Q: The target is 50S ribosomal protein L29 from Caudoviricetes: MTAKKKPITDPALASWDALNAAVMQMDEKQAQALLKKELAGRKRTMFVKRIHSRINKLRADRERAELEEQIK

The starting antibody Fv is: VH: EVQLEESGPELVRPGTSVKISCKASGYTFSNYWLGWVKQRPGHGFEWIGDILTKYGLITNNEKFRGKAILTADTSSSTAYMQLSSLTSEDSAVYFCARRADDTMAFAYWGQGTSVTVSS VL: DIVLTQAAFSNPVTLGASASISCRSSKSLDTSDGIIFLYWYLQKPGQSPQLLIYQNSKRYSGAPDRFSGSGSGTDFTLRISRVEAEDVGVYYCAQYQEDPITFGGGTKLEIK

Computed backbone of the complex, before any changes:
């Protein structure tokens, strides 16, 4: 570990409850970064699946918004 | 629309292996977990495992370690499950299913593949 | 593993009446932020399971509004108001809180 503190998303991986609260406040890039951190660390199956399900929702929302902009 | 089409029924001998397929359409295959669930009369549903090809991830129920091997071919949007060392306990209907977006639950199901192990 | 227990049969109900199906978990499914990873499925005769309720109380797309889910801790209930003949089948609860994900044994809806 470097002299700097862990990324701000580290507390989000402290517990199942912490994860569920945190992912609802993240944007797509933050959630993707969180997934990579869990995959580089403990790789807890339910954490991975929870984060990934959130990434899917955020991507779908973004793609819908982009399509709606194109047809204006 | 999301569709999952499984391979046809299998009648096989004890001690052999079988590989069943699940062809997906209507979504980007690599973006979603696709799982396998066993249903036997009188035994309900048992989750076998999931595969997510975008990240090269496979999660398995420990009860099926050494029994079930999950693979996929993203180019054909097809998932596979190989069952080995078949016994009568493996006779069941096997469903593939895709997880929904923000619900984590299996929301889209194949029609089921009947496997019958007969001596 | 989390064990989900259901009675094999519901109390018989007349068409148009309400039915309740219970599911008991071997451990609490409560979370501090209120998300409960408890799900309800219907399997009609000869069909694949269909998702009715997600996260305990939310209706999944396509589920009729006469289906509702409730409960907390270890005790969960699916309610079906105005039961219709098409509601016949086996109802399963499932938990997605921890791997291995697990299902209840199923409750067959009976109409008298």

A: All structures and outcomes here are computed predictions, untested by experiment.

Q: Numbering each chain sequentially, what does heavy-chain p.Tyr55Ile / light-chain p.Phe37Pro do?

A: Tyr55 rests against target Leu35, Leu39 and His52, and Phe37 against target Trp16, Asn20 and Arg50. Predicted affinity falls sharply, with no reliable pose. Either aromatic ring may matter, and proline may distort its loop.

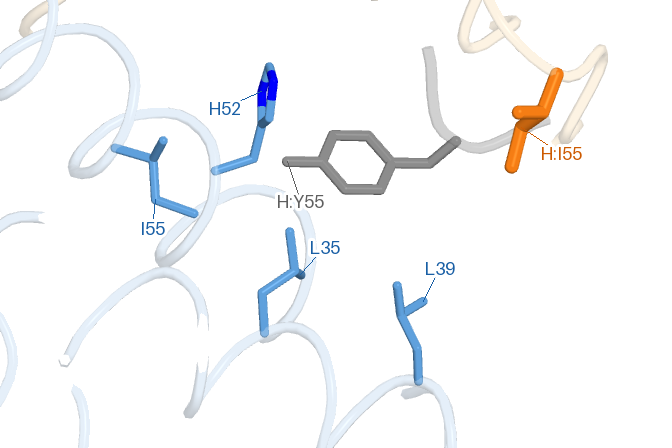
Heavy-chain p.Tyr55Ile overlaid on the earlier pose near target Leu35, Leu39 and His52 (old side chain gray, new orange, target blue). These views use one predicted model apiece and draw its polar contacts as dashes; the text counts only contacts that most of the models share.

Q: What about heavy-chain p.Leu57Phe / light-chain p.Tyr96Val/p.Gln97Phe?

A: Leu57 touches target Leu39; Tyr96 and Gln97 graze target Met46, and Gln97 also target Trp16. Predicted affinity holds about level, so the starting design remains the template. Phe57 adds target Val48 and Phe97 meets target Trp16, but lost hydrogen bonds to target Asp17 and Ala21 may offset this.

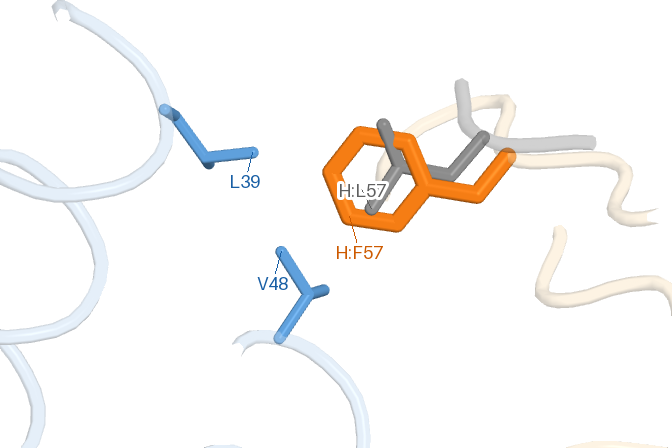
Heavy-chain p.Leu57Phe beside target Leu39 and Val48.

Q: And heavy-chain p.Tyr55Arg / light-chain p.Ser32Glu/p.Phe37Met?

A: Both aromatics change again, along with Ser32, which hydrogen-bonds to target Asp17. This mutant is predicted to diminish binding greatly. No dependable pose emerges; arginine beside leucines and glutamate beside aspartate are plausible mismatches.

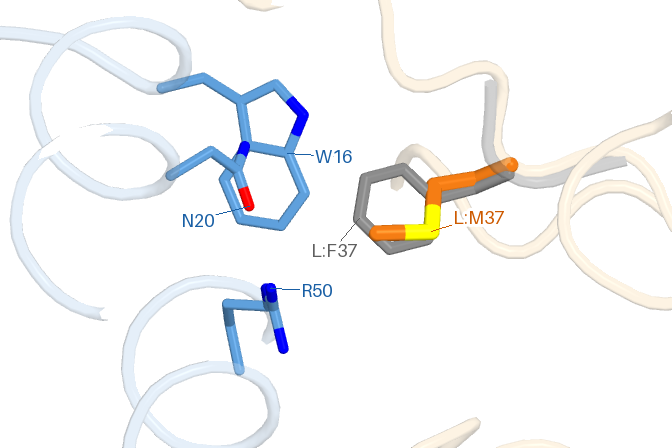
Light-chain p.Phe37Met overlaid on the template pose near target Trp16, Asn20 and Arg50.

Q: How does heavy-chain p.Trp33Asp / light-chain p.Phe37Lys fare?

A: Trp33 lies against target Lys49 and His52, while Phe37 covers target Trp16 and Arg50. Predicted affinity falls steeply, leaving the pose uncertain. Lysine may be repelled by that arginine, though either edit could be responsible.

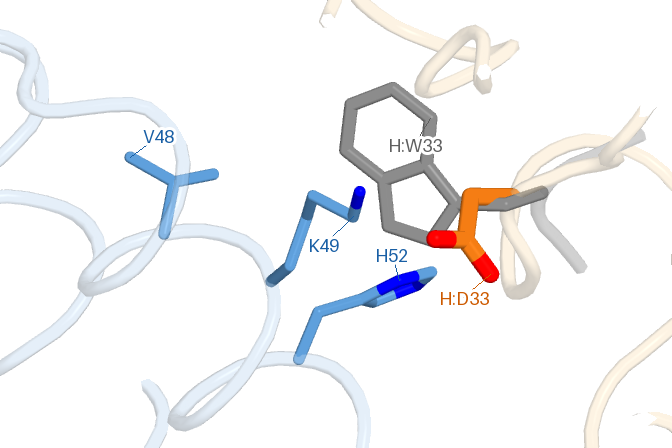
Heavy-chain p.Trp33Asp with target Val48, Lys49 and His52.

Q: What of heavy-chain p.Leu52Asn / light-chain p.Asp99Glu?

A: Leu52 contacts target His52; Asp99 touches target Met46 and forms a salt bridge with target Lys49. Predicted affinity falls a long way, without a trustworthy pose. Glutamate keeps the charge, so losing leucine's nonpolar contact seems the likelier cause.

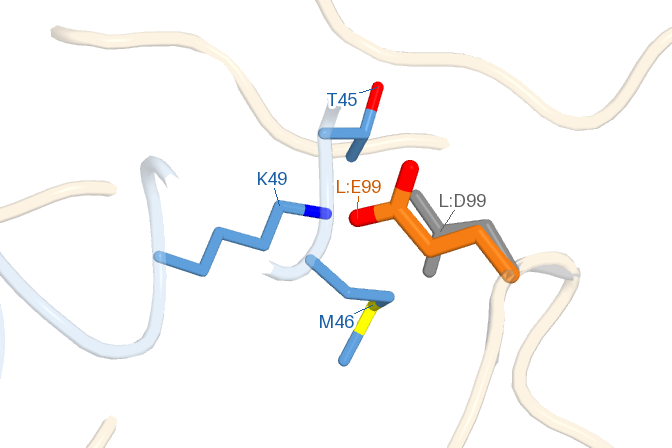
Light-chain p.Asp99Glu overlaid on the template pose near target Thr45, Met46 and Lys49.

Q: And heavy-chain p.Asn31Ser/p.Met104Leu?

A: Asn31 touches target Arg59, and its backbone hydrogen-bonds to target His52 and Asn56. Met104 lies along target Lys49 and Arg50. Predicted affinity falls, and the pose is unresolved. Branched leucine may fit less readily than flexible methionine.

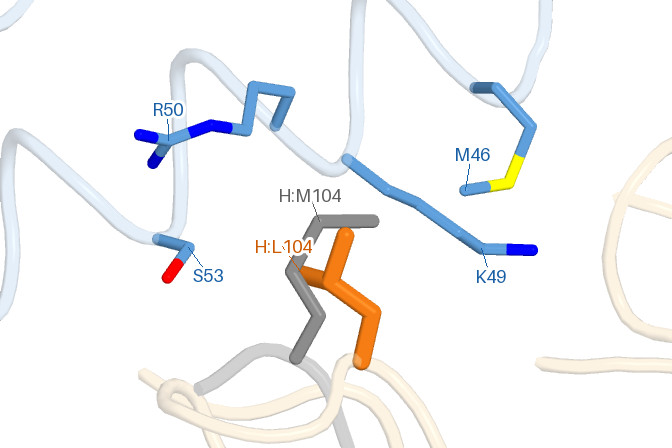
Heavy-chain p.Met104Leu among target Met46, Lys49, Arg50 and Ser53.

Q: What happens with heavy-chain p.Asp101Gly/p.Asp102Gly / light-chain p.Gln97Glu?

A: Both aspartates contact target Lys57, Asp102 pairs with target Arg50 and Arg54, and Gln97 brushes target Trp16 and Met46. The edits are predicted to diminish binding severely. No clear pose remains, perhaps because the salt bridges go and two glycines loosen the loop.

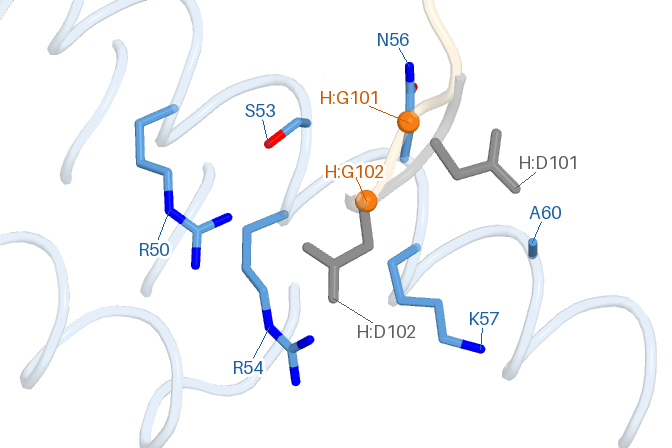
Heavy-chain p.Asp101Gly/p.Asp102Gly overlaid on the template pose near target Arg50, Arg54 and Lys57.

Q: And light-chain p.Ser32Gln/p.Asp99Leu?

A: Ser32 bonds to target Asp17, and Asp99 to target Lys49. Predicted affinity falls heavily, with no settled pose. Leucine cannot form a salt bridge, and glutamine may be too long to replace serine.

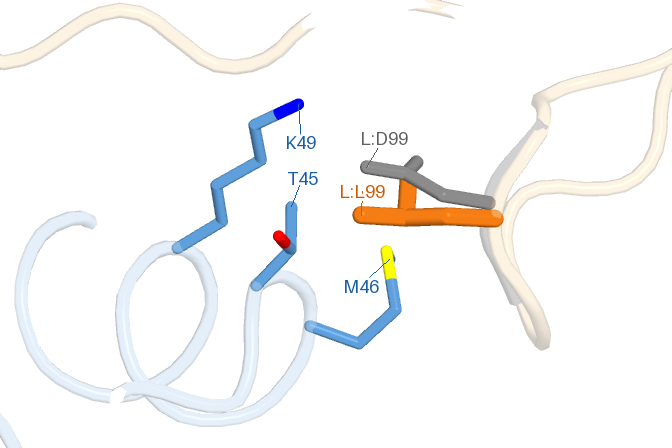
Light-chain p.Asp99Leu overlaid on the template pose near target Thr45, Met46 and Lys49.

Q: How about heavy-chain p.Asp50Gly / light-chain p.Ser32Arg/p.Asp99Glu?

A: Both aspartates pair with target Lys49, and Ser32 meets target Asp17. A large fall in predicted affinity follows. The placement is unreliable, but removing one of the lysine's partners or crowding the serine's site could explain it.

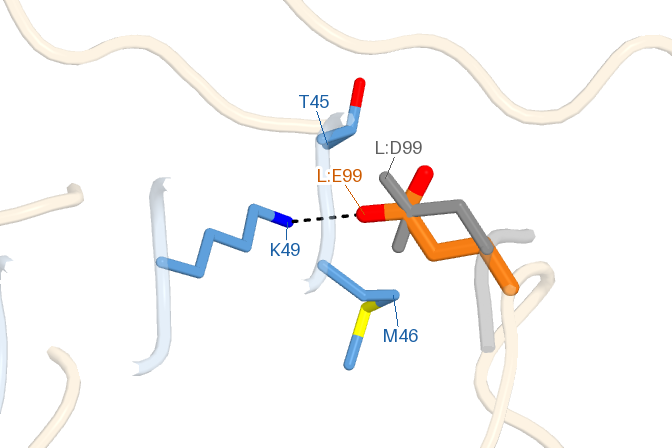
Light-chain p.Asp99Glu beside target Thr45, Met46 and Lys49.

Q: What does heavy-chain p.Tyr55Trp/p.Met104Trp / light-chain p.Ser32Lys do?

A: The old residues touch, respectively, target Leu35, Leu39 and His52; Lys49 and Arg50; and Asp17. Predicted affinity falls sharply, and no credible pose appears. Every replacement is larger, suggesting crowding.

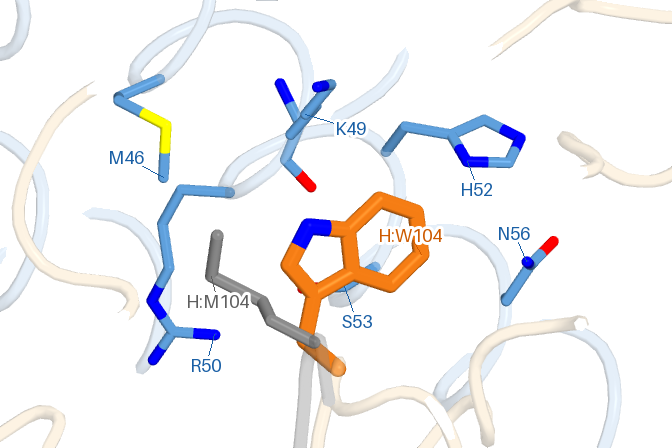
Heavy-chain p.Met104Trp overlaid on the template pose near target Met46, Lys49 and Arg50.

Q: And heavy-chain p.Asp50Asn/p.Asp101Tyr / light-chain p.Ser32Asn?

A: These positions meet target Lys49, Lys57 and Asp17, respectively. The mutant is predicted to diminish binding greatly. Its pose is uncertain; losing two acids facing a basic helix, including a salt bridge, may contribute.

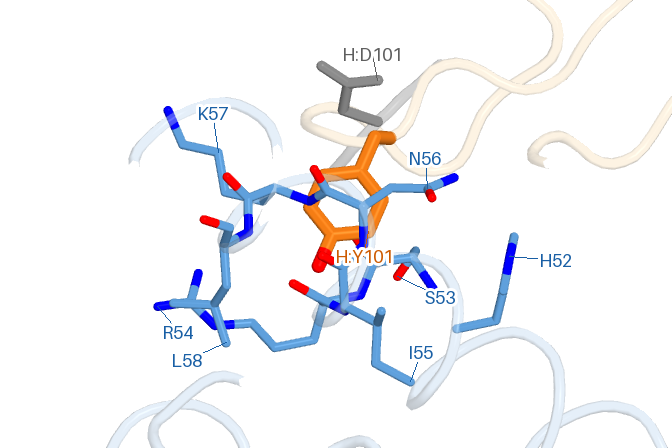
Heavy-chain p.Asp101Tyr overlaid on the template pose near target Ser53, Asn56 and Lys57.

Q: What about heavy-chain p.Tyr32Glu / light-chain p.Ser32Tyr?

A: The tyrosine rests on target Asn56, and the serine bonds to target Asp17. Predicted affinity falls. The antibody sits differently, with heavy-chain Glu32 making no lasting contact and light-chain Tyr32 against target Arg42. The new ring may not fit the original arrangement.

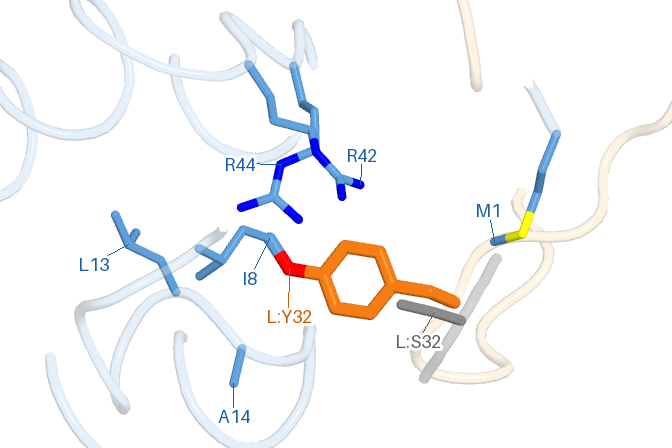
Light-chain p.Ser32Tyr near target Arg42 and Arg44, with the old binder overlaid on the new pose.

Q: And light-chain p.Asp33Asn/p.Asp99Glu?

A: In the template, still the starting design, Asp33 hydrogen-bonds to the backbone of target Ala21, and Asp99 meets target Met46 and Lys49. Predicted affinity rises, making this mutant the template. Glu99 keeps those contacts and adds a hydrogen bond to target Thr45, while Asn33 only grazes target Asp17, Asn20 and Ala21. Glutamate's reach may help, as may less negative charge near target Asp17. The earlier mutants carrying Glu99 probably suffer from their other edits.

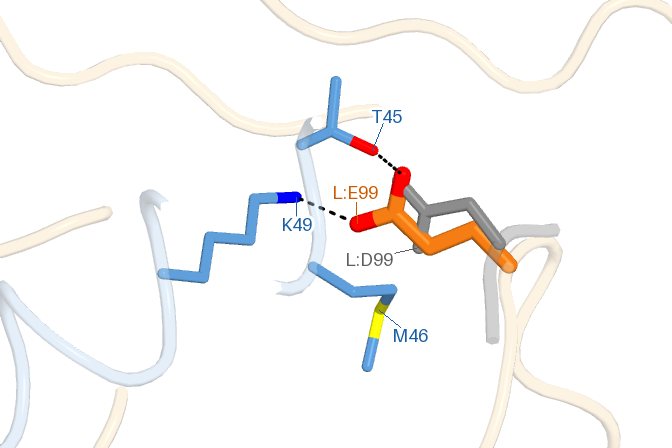
Light-chain p.Asp99Glu with target Thr45, Met46 and Lys49.

Q: How does light-chain p.Asp30Leu/p.Gln97Phe fare?

A: Asp30 has no consistent target contact, and Gln97 skims target Met46. The pair is predicted to boost binding and joins the template. Phe97 settles against target Trp16, light-chain Asn33 hydrogen-bonds to the backbone of target Asn20, and Leu30 makes no lasting contact. Aromatic packing is a plausible reason, but Phe97 brings no net gain with its earlier partners, so it cannot take sole credit.

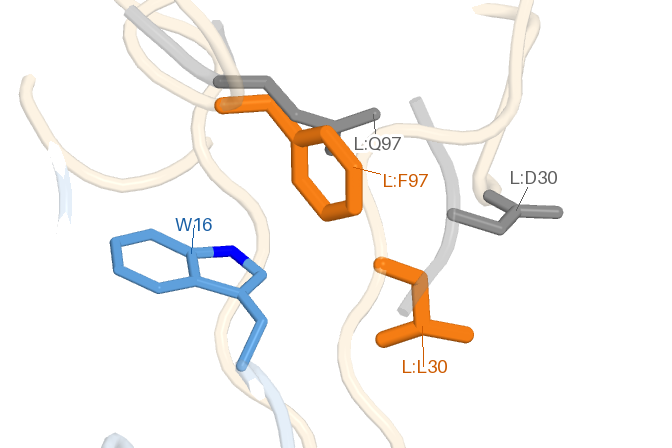
Light-chain p.Asp30Leu/p.Gln97Phe with target Trp16.

Q: What of heavy-chain p.Tyr32Gln/p.Met104Gly / light-chain p.Tyr96Val?

A: Tyr32 touches target Asn56, Met104 spans target Met46, Lys49 and Arg50, and Tyr96 brushes target Trp16 and Met46. Predicted affinity falls steeply, without a dependable pose. Glycine probably leaves a gap in the middle of the interface.

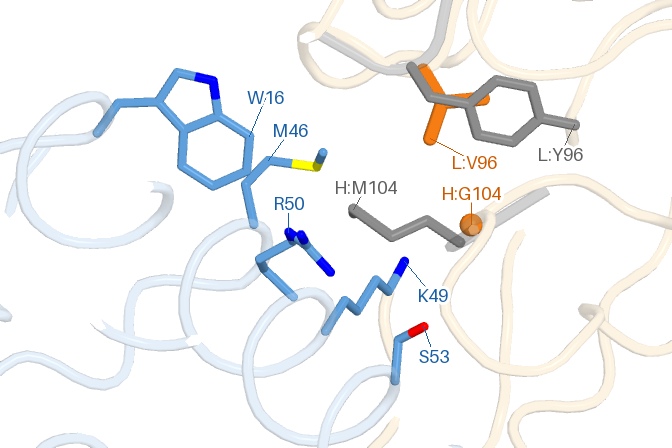
Heavy-chain p.Met104Gly / light-chain p.Tyr96Val near target Trp16, Met46, Lys49 and Arg50.

Q: And heavy-chain p.Asn31Glu/p.Trp33Phe/p.Asp101Ser?

A: Asn31 touches target Arg59, Trp33 contacts target Lys49 and hydrogen-bonds to target His52, and Asp101 meets target Asn56 and Lys57. These edits are predicted to diminish binding. Glu31 gains a salt bridge to that arginine, and Phe33 and Ser101 keep their neighbours, though tryptophan's hydrogen bond goes and light-chain Phe37 leaves target Arg50. These mixed changes do not clearly explain the result.

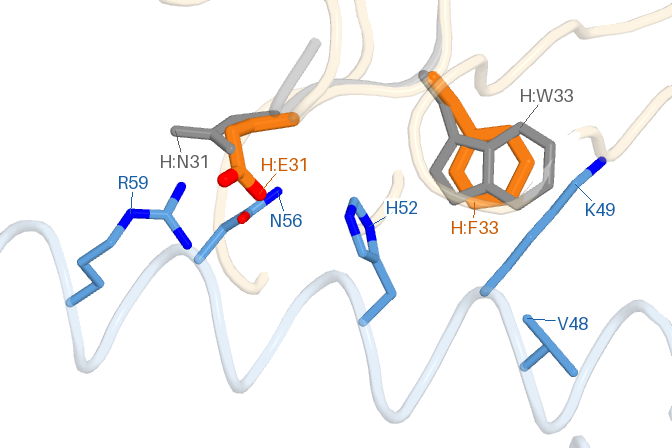
Heavy-chain p.Asn31Glu/p.Trp33Phe near target Lys49, His52, Asn56 and Arg59.

Q: What happens with heavy-chain p.Trp33Asp/p.Asp101Ser?

A: Trp33 again starts against target Lys49 and His52, and Asp101 against target Asn56 and Lys57. Predicted affinity falls sharply, and the pose is unresolved. Both mutants with heavy-chain Asp33 fare badly, hinting that another acid is unwelcome beside those already around target Lys49.

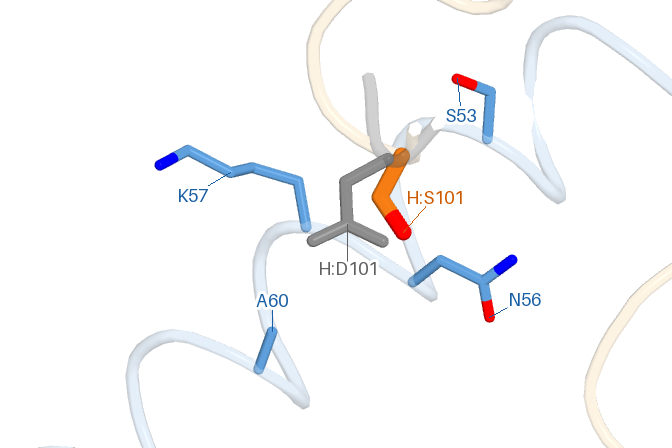
Heavy-chain p.Asp101Ser overlaid on the template pose near target Asn56 and Lys57.

Q: And heavy-chain p.Trp33Asn/p.Arg99Asp/p.Asp101Asn?

A: Trp33 and Asp101 have those same contacts, and Arg99 presses a positive charge against target Lys49. Predicted affinity rises, and this mutant becomes the template. Asn33 just grazes that lysine, Asp99 has no persistent target contact, and Asn101 keeps target Asn56 and Lys57. Heavy-chain Tyr55 gains a hydrogen bond to target His52, and heavy-chain Leu57 gains contact with target Thr45 and Val48. Relieving repulsion may outweigh losing the tryptophan, though no edit is isolated.

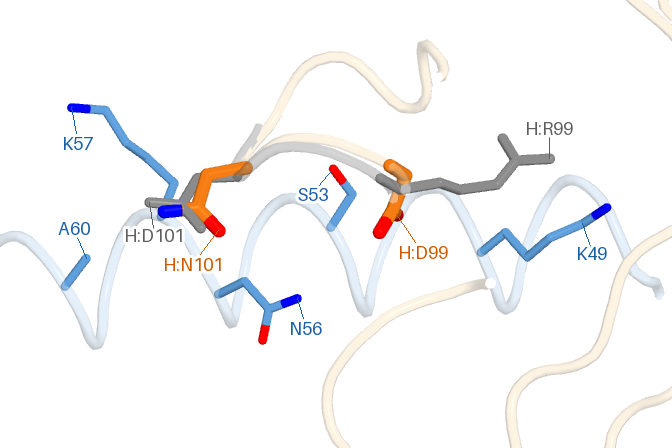
Heavy-chain p.Arg99Asp/p.Asp101Asn near target Lys49, Asn56 and Lys57.

Q: Which design is best overall?

A: This last template, with predicted affinity far above the start, carries heavy-chain p.Trp33Asn/p.Arg99Asp/p.Asp101Asn / light-chain p.Asp30Leu/p.Asp33Asn/p.Gln97Phe/p.Asp99Glu. Its sequence is: VH: EVQLEESGPELVRPGTSVKISCKASGYTFSNYNLGWVKQRPGHGFEWIGDILTKYGLITNNEKFRGKAILTADTSSSTAYMQLSSLTSEDSAVYFCARDANDTMAFAYWGQGTSVTVSS VL: DIVLTQAAFSNPVTLGASASISCRSSKSLLTSNGIIFLYWYLQKPGQSPQLLIYQNSKRYSGAPDRFSGSGSGTDFTLRISRVEAEDVGVYYCAQYFEEPITFGGGTKLEIK

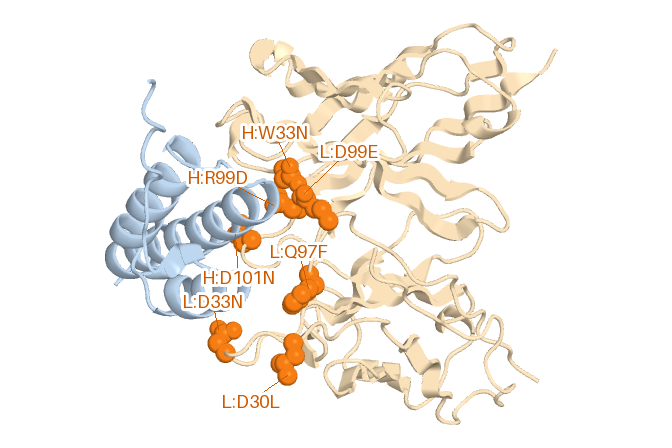
The final complex, with the target pale blue, the binder pale orange and side chains that differ from the start as orange spheres.

Q: What does this target want from a binder?

A: The predictions favor well-placed acids along its basic helix: heavy-chain Asp50 and light-chain Glu99 for target Lys49, and heavy-chain Asp102 for target Arg50 and Arg54. Heavy-chain positions 33 and 101 can both be neutral asparagine, at least alongside heavy-chain Asp99.

They also favor aromatic rings at light-chain 37 and 97 against target Trp16, heavy-chain Tyr55 and Leu52 around target His52, and flexible heavy-chain Met104 in the middle. Near target Asp17 and Asn20, they prefer small, neutral polar residues, light-chain Ser32 and Asn33.

Since the edits come in groups, what to avoid is inferred: positive charge beside target Lys49, aspartate at heavy-chain 33, anything larger than serine at light-chain 32, and glycine in place of contacting side chains.